Design review: a nanobody against bacteriophage lambda head decoration protein D

The starting design was a 120-residue nanobody that sat against strands and loops of bacteriophage lambda head decoration protein D, using mainly CDR2 and CDR3. All structures and outcomes here are predictions from a structural model, plausible but untested by experiment.

Target sequence: MPNPVRTTYTPDQLSAGDFPIVRDVVVIGADQVLSQGAVLGKVTASGEYVLSLAAATDGSEDPVAILDAAIDTTGAAADGLVRLTGQVLGSQLTLGTGHTLVGVKTTLRPLSLFVR

Starting nanobody: EVQLVESGGGVVQPGRSLRLSCAASGFTFSTAYMHWVRQAPGKGLEWIGWINAGGSTNYNPSLKSLVTISRDDSTNTLYLQMNSLRAEDTAIYYCARGLLINHGFLLAYWGKGTLVTVSS

Co-folded model of the target and the binder:
């Protein structure tokens, strides 16, 4: 192999841990007691984020983000830190009822959240 | 203080319909995940279903065709509509407020229940 250019063989943008992480602060709906790694959906009407449950019909049934810091919103919604993009370990995710790791991986991939 | 008070129970003939109510106070009802659960005599608790803040519902598959859960956030009231009642639907019916946690729901607050007896 003649001279592999180092810039060509630096970890590509899709390799383990190299994809850029975008975080945001969003409103987490009330009555959530969640740890880092919870897979969240967004309630269309309110814009609030909740643990994604597959049986929801308010828009939050579709995973869109991963909770980046533990939160307790018992009694009132609060600001929470979420991860919008990046590579995450599937073993560190918390899935709401009705979701599977394979399904969540598929749903999050177009959003640049890559489950390994 | 969280209070949940069920009402509307009583004796009803088989095949009839019944609507139970749950009056809620002491918390913000409009954002709560609310559940119905029942316990037949000599049996364990049987989860009926939940309704979330946006009005989405999910039901125990064995009961889905028989029940409808609704809420009225203006009156802080949760409802359970039951149709085509059978003797096996005789139970104490509870409403509960759930918190959404990593492993599903924690039913942290319960009412005292209302008795429904289905009898000819």
């Amino acid at each position: 192999m003649p001279n592999p250019v180092r810039t060509t063989y630096t970890p590509d943008q899709l390799s383990a841990g190299d994809f850029p992480i975008v975080r945001d602060v969003v409103v987490i709906g009330a009555d959530q007691v969640l740890s880092q790694g919870a897979v969240l959906g967004k309630v269309t009407a309110s814009g609030e984020y909740v643990l994604s449950l597959a049986a929801a019909t308010d828009g939050s049934e579709d995973p869109v983000a991963i909770l980046d810091a533990a939160i307790d919103t018992t009694g009132a919604a609060a600001d929470g830190l979420v991860r919008l993009t990046g590579q995450v370990l599937g073993s560190q995710l918390t899935l709401g009822t009705g979701h599977t790791l394979v399904g969540v991986k598929t749903t999050l991939r177009p959003l640049s959240l890559f489950v390994r | 203080e969280v209070q949940l008070v069920e009402s509307g129970g009583g004796v009803v003939q088989p095949g009839r319909s019944l609507r139970l109510s749950c009056a809620a106070s002491g918390f913000t009802f409009s954002t709560a995940y609310m559940h119905w659960v029942r316990q037949a005599p000599g049996k364990g608790l049987e989860w009926i279903g939940w309704i979330n803040a946006g009005g989405s519902t999910n039901y125990n598959p064995s009961l889905k065709s028989l029940v409808t859960i609704s809420r009225d956030d203006s009156t802080n009231t949760l409802y359970l509509q039951m149709n085509s009642l059978r003797a096996e639907d005789t139970a104490i019916y509870y409403c509960a407020r759930g918190l959404l946690i990593n492993h599903g729901f924690l039913l942290a607050y319960w009412g005292k229940g209302t008795l429904v007896t289905v009898s000819s």

Numbering is sequential along each chain and follows no antibody scheme. In CDR3, Leu100 formed backbone hydrogen bonds with target Asp31 and Val33, Arg97 made a salt bridge with target Asp31, and Asn102 hydrogen-bonded to target Ser35. Binder Trp50 and Phe105 both rested on target Leu53, while binder Asn52, Ser56 and Asn58 met the target loop from Ala55 to Asp58. Each variant was made from, and compared with, the best design so far, called the baseline.

1. The substitution p.Leu100Phe changed a CDR3 leucine that lay against target Gln32, Leu51 and Leu53. The variant underperformed in silico and was set aside. It could not be placed reliably on the target, perhaps because a rigid ring fitted this patch less well than leucine.

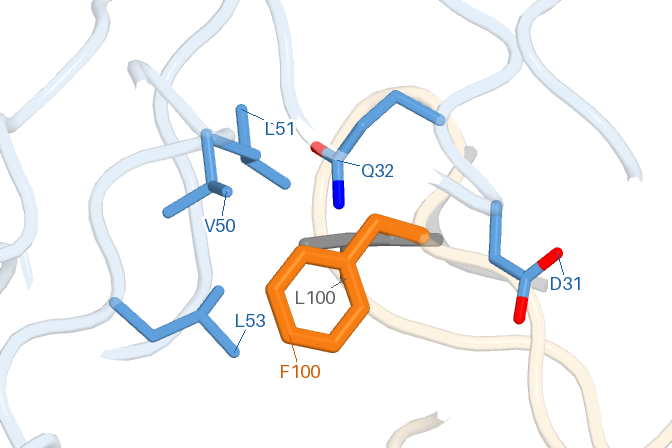
The p.Leu100Phe site, with the old side chain in gray, the new one in orange, and target Asp31, Gln32, Val50, Leu51 and Leu53 in blue. Only one of the repeated predictions is pictured each time, with dashes for its possible hydrogen bonds; the text goes by what most predictions agree on, which may be fewer bonds.

2. In CDR1, p.Tyr33Thr replaced a tyrosine that only grazed target Ala30, Asp31, Gln32 and Val50. The result was a poorer predicted binder. Its position on the target was uncertain, suggesting that the tyrosine mattered more than its light contacts implied.

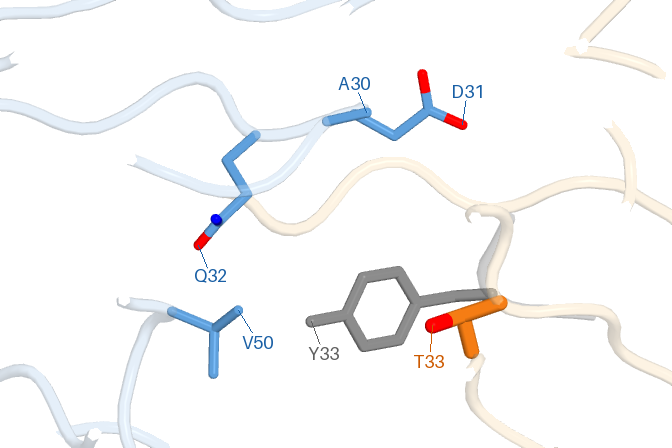
The p.Tyr33Thr site with target Ala30, Asp31, Gln32 and Val50.

3. With p.Leu99Val, a CDR3 side chain touching target Asp31 and Thr74 was shortened. This was computed to be strongly unfavorable. No dependable binding arrangement emerged; valine may have lacked the reach and shape to span those two residues.

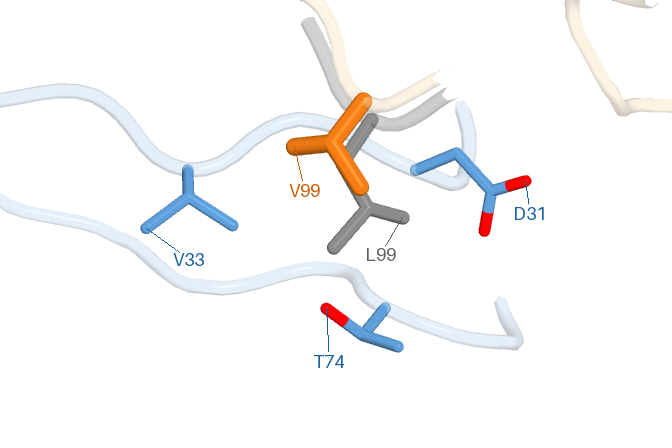
The p.Leu99Val variant laid onto the baseline's pose, with target Asp31, Val33 and Thr74.

4. In CDR2, p.Ser56Ile replaced a serine that touched target Ala56 and Thr57 and hydrogen-bonded to the latter's backbone and side chain. Predicted binding was essentially unchanged, and serine stayed. Isoleucine kept the packing without the hydrogen bonds, so either those bonds contributed little or added nonpolar surface made up for them.

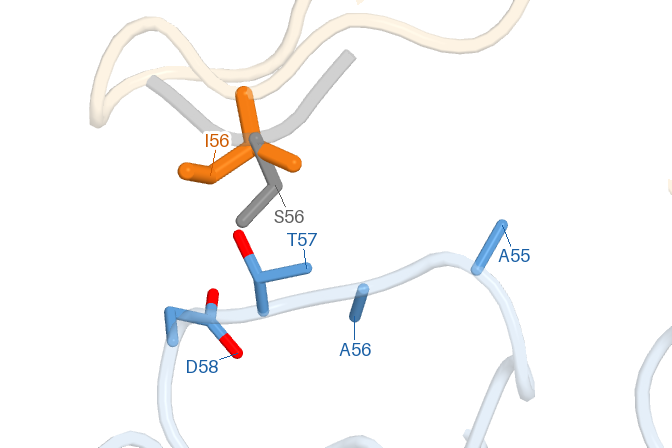
The p.Ser56Ile site with target Ala55, Ala56, Thr57 and Asp58.

5. The substitution p.Tyr33Phe removed only the hydroxyl from the tyrosine bordering target Ala30, Asp31, Gln32 and Val50. It was expected to reduce affinity. The model did not settle on a complex, which suggested that the ring alone was insufficient and that the hydroxyl had a role.

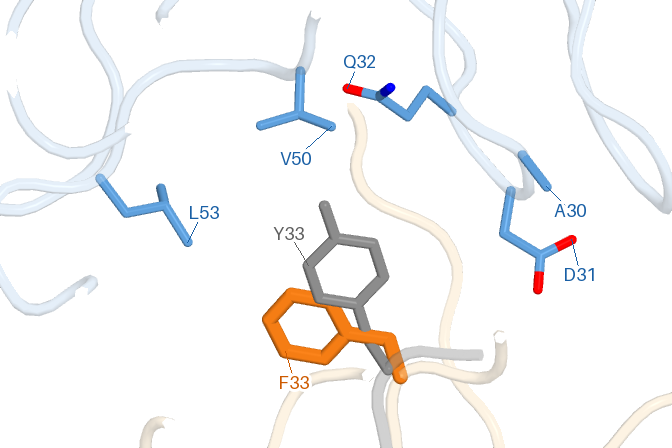
The p.Tyr33Phe site with target Ala30, Asp31, Gln32, Val50 and Leu53.

6. In p.Leu99Arg, a long, positively charged side chain replaced the leucine resting on target Asp31 and Thr74. The variant was far inferior by the score and had no trustworthy placement. Although Asp31 is acidic, it already paired with binder Arg97, and position 99 probably needed leucine's nonpolar shape more than another charge.

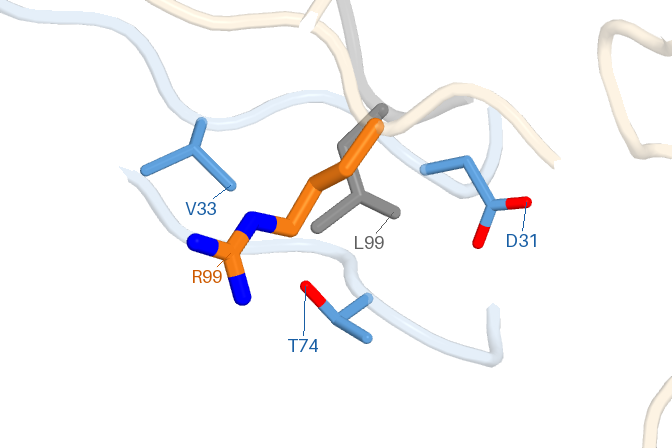
The p.Leu99Arg variant laid onto the baseline's pose, with target Asp31, Val33 and Thr74.

7. The substitution p.Leu100Tyr put a phenol ring where leucine met target Gln32, Leu51 and Leu53. This gave a much poorer predicted binder, whose contacts could not be assigned reliably. Tyrosine may have combined the awkward bulk of phenylalanine with the cost of burying a hydroxyl near the target's leucines.

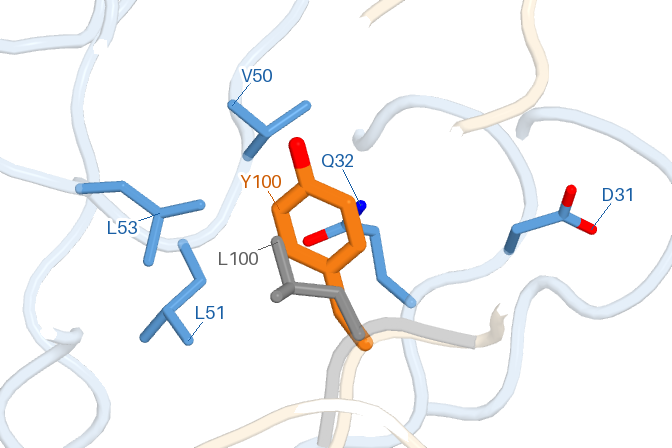
The p.Leu100Tyr site with target Asp31, Gln32, Val50, Leu51 and Leu53.

8. With p.Leu100Pro, proline replaced the same leucine, whose backbone bonded to target Asp31 and Val33. The variant underperformed heavily in silico, leaving the starting design as the baseline. No convincing complex was obtained. Proline lacks an amide hydrogen and restricts the backbone, so it probably disrupted the pairing with the target strand.

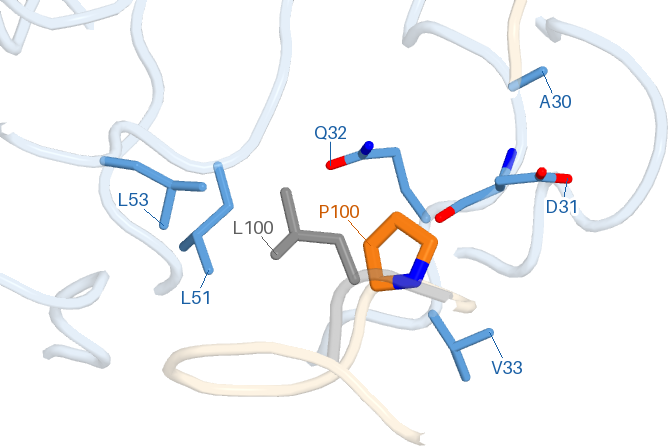
The p.Leu100Pro variant laid onto the baseline's pose, with target Ala30 to Val33, Leu51 and Leu53.

9. In CDR2, p.Asn58Asp turned an amide lying against target Ala55 into a carboxylate. The change was computed to be favorable and entered the baseline. Binder Asp58 touched the same alanine, so the contacts did not explain the gain, though a longer-range electrostatic effect was possible.

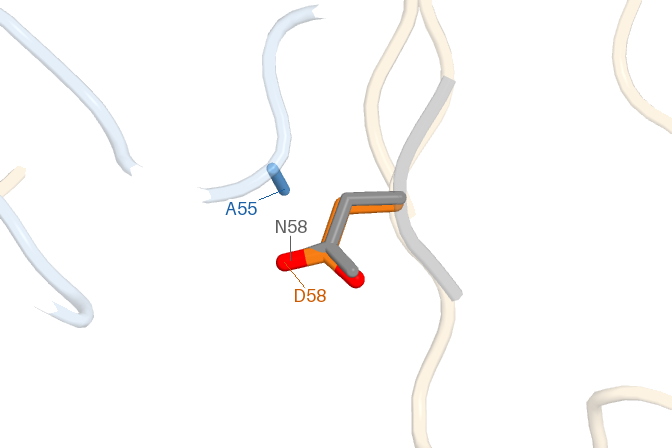
The p.Asn58Asp site with target Ala55.

10. The substitution p.Tyr33Lys exchanged the tyrosine, now skimming target Ala30, Asp31 and Val50, for a flexible cation. It was expected to reduce affinity sharply and was dropped. The binding geometry became uncertain; any attraction to target Asp31 apparently could not compensate for losing the phenol group.

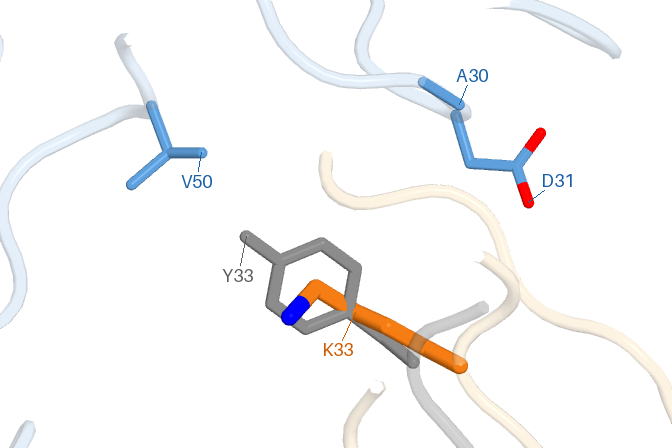
The p.Tyr33Lys site with target Ala30, Asp31 and Val50.

11. With p.Gly54Tyr, a large side chain appeared at a CDR2 position that had no consistent target contact. The variant outperformed the baseline in silico and replaced it. Tyr54 lay against target Val43 and Asp58 and hydrogen-bonded to target Glu48, while binder Ser56 gained a hydrogen bond to target Asp58. The benefit likely came from covering surface that glycine could not reach.

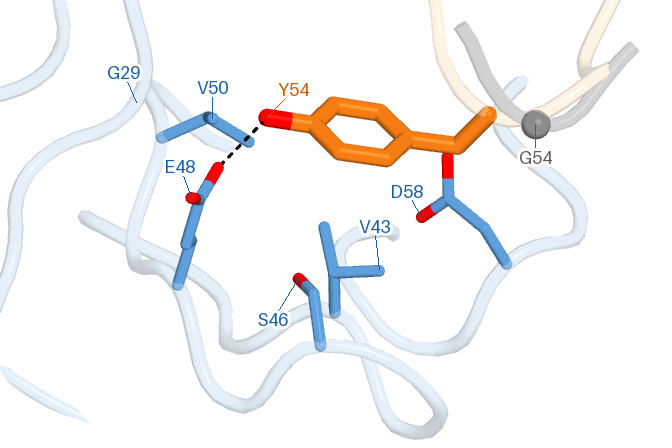
The p.Gly54Tyr site with target Gly29, Val43, Ser46, Glu48, Val50 and Asp58.

12. The substitution p.Ser56Phe replaced a serine that now touched target Ala56 and hydrogen-bonded to target Thr57 and Asp58. It was inferior by the score and was not kept. Phe56 leaned on the latter two without hydrogen bonds. Binder Tyr54 gained contact with target Ser46, and binder His103 a backbone hydrogen bond with target Thr97, but binder Trp50, Tyr54 and Asp58 lost their packing against target Leu53, Asp58 and Ala55, respectively. Since isoleucine had been tolerated on an earlier baseline, the larger ring may have shifted CDR2.

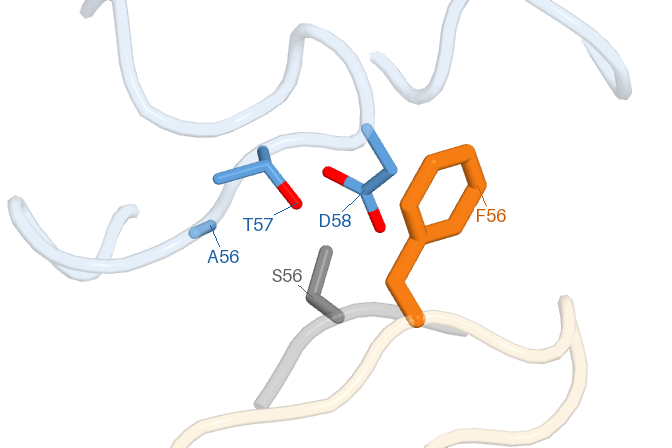
The p.Ser56Phe site with target Ala56, Thr57 and Asp58.

13. In p.Thr57Tyr, a CDR2 threonine that only brushed target Ala55 became aromatic. The variant was about level in silico, so threonine remained. Tyr57 was just as marginal a contact, and although binder Tyr33 gained a hydrogen bond to target Gln32, the new ring seemed to have little to engage.

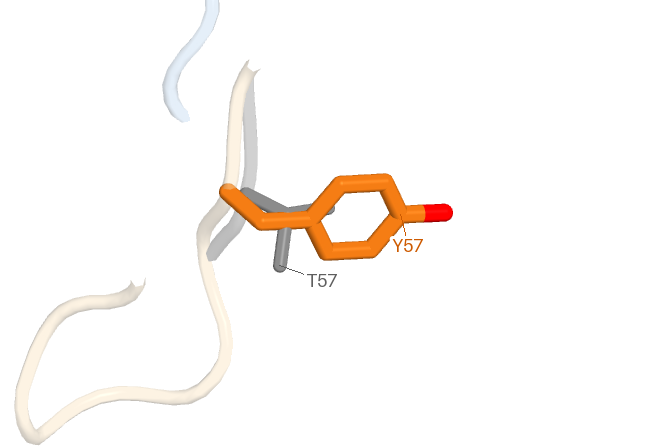
The p.Thr57Tyr site, with no target residue near enough to be drawn.

14. In CDR3, p.Ile101Thr put a smaller, polar residue in place of an isoleucine in glancing contact with target Val33, Leu34 and Leu51. This produced a better predicted binder, which became the baseline. Thr101 touched those residues just as lightly. Elsewhere, binder Tyr33 and Tyr54 gained hydrogen bonds to target Gln32 and Ser46, respectively, and binder Asn102 settled against target Leu34, while binder Ser56 lost a hydrogen bond to target Asp58. The effect was probably indirect, through a small reseating of the loops.

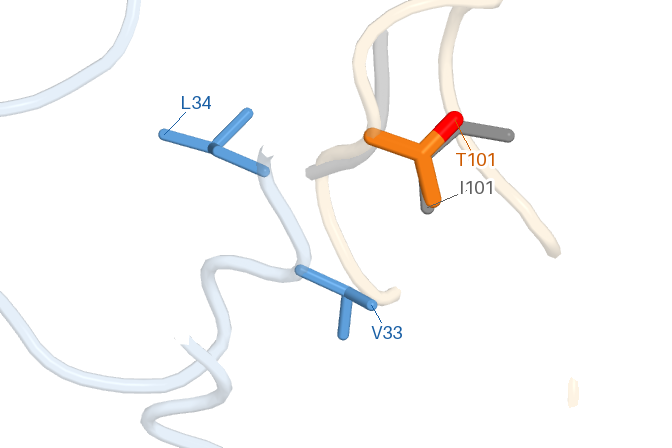
The p.Ile101Thr site with target Val33 and Leu34.

15. The substitution p.Tyr33Ser kept a hydroxyl but removed the ring of the tyrosine, now hydrogen-bonded to target Gln32. It was computed to be unfavorable and was discarded. Ser33 only grazed target Asp31, and binder Leu100 lost its packing against target Gln32. Binder Tyr54 traded its bond to target Ser46 for contact with target Val50, and binder Ser56 gained hydrogen bonds to target Asp58. Serine was presumably too short to hold its hydroxyl where tyrosine did.

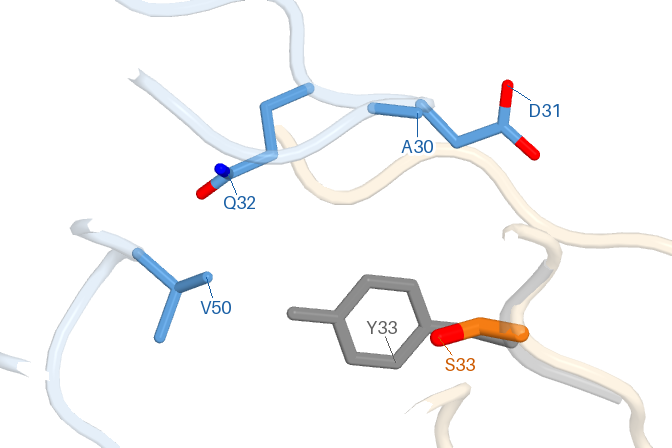
The p.Tyr33Ser site with target Ala30, Asp31, Gln32 and Val50.

16. In CDR1, p.Ala32Asn enlarged an alanine at the fringe of target Asp31. The variant underperformed in silico, and alanine stayed. Asn32 made similarly faint contact and binder Ser56 gained a hydrogen bond to target Asp58, so the contacts left the decline unexplained.

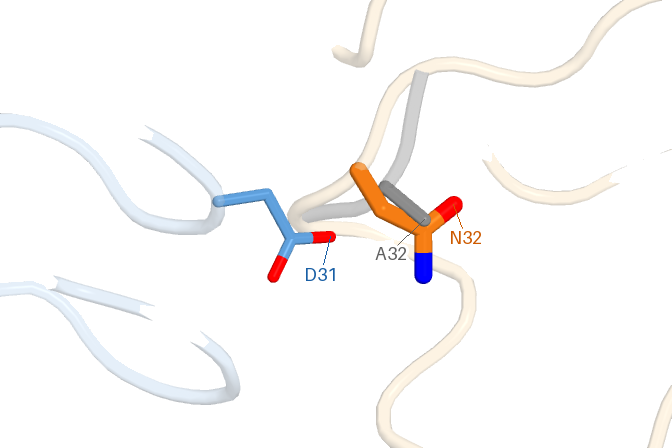
The p.Ala32Asn site with target Asp31.

The best design overall was variant 14, carrying p.Gly54Tyr + p.Asn58Asp + p.Ile101Thr. It was a far better predicted binder than the starting design, and its interface was modelled with confidence.

Final nanobody: EVQLVESGGGVVQPGRSLRLSCAASGFTFSTAYMHWVRQAPGKGLEWIGWINAYGSTDYNPSLKSLVTISRDDSTNTLYLQMNSLRAEDTAIYYCARGLLTNHGFLLAYWGKGTLVTVSS

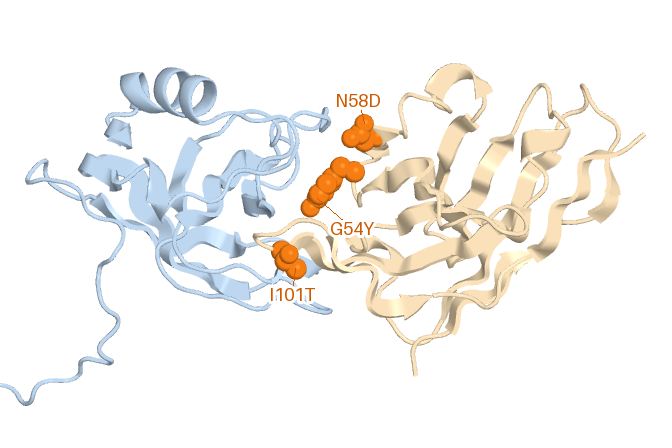
The whole final complex, with the target in pale blue, the binder in pale orange and the side chains that differ from the start as orange spheres.

For this target, the predictions favor a CDR3 that pairs its backbone with target Asp31 and Val33, with leucines at binder positions 99 and 100. Around them, the final design placed Arg97 against target Asp31, Asn102 against target Ser35 and Thr94, and Trp50 and Phe105 on target Leu53, though none of these was varied. The predictions also favor tyrosine at binder position 33, reaching target Gln32, and at position 54, reaching target Val43, Ser46 and Glu48. They prefer aspartate to asparagine at binder position 58 and threonine to isoleucine at 101, for less clear reasons, and tolerate isoleucine at 56 and tyrosine at 57. They argue against valine or arginine at 99, phenylalanine, tyrosine or proline at 100, phenylalanine at 56, asparagine at 32, and losing either the ring or the hydroxyl of binder Tyr33.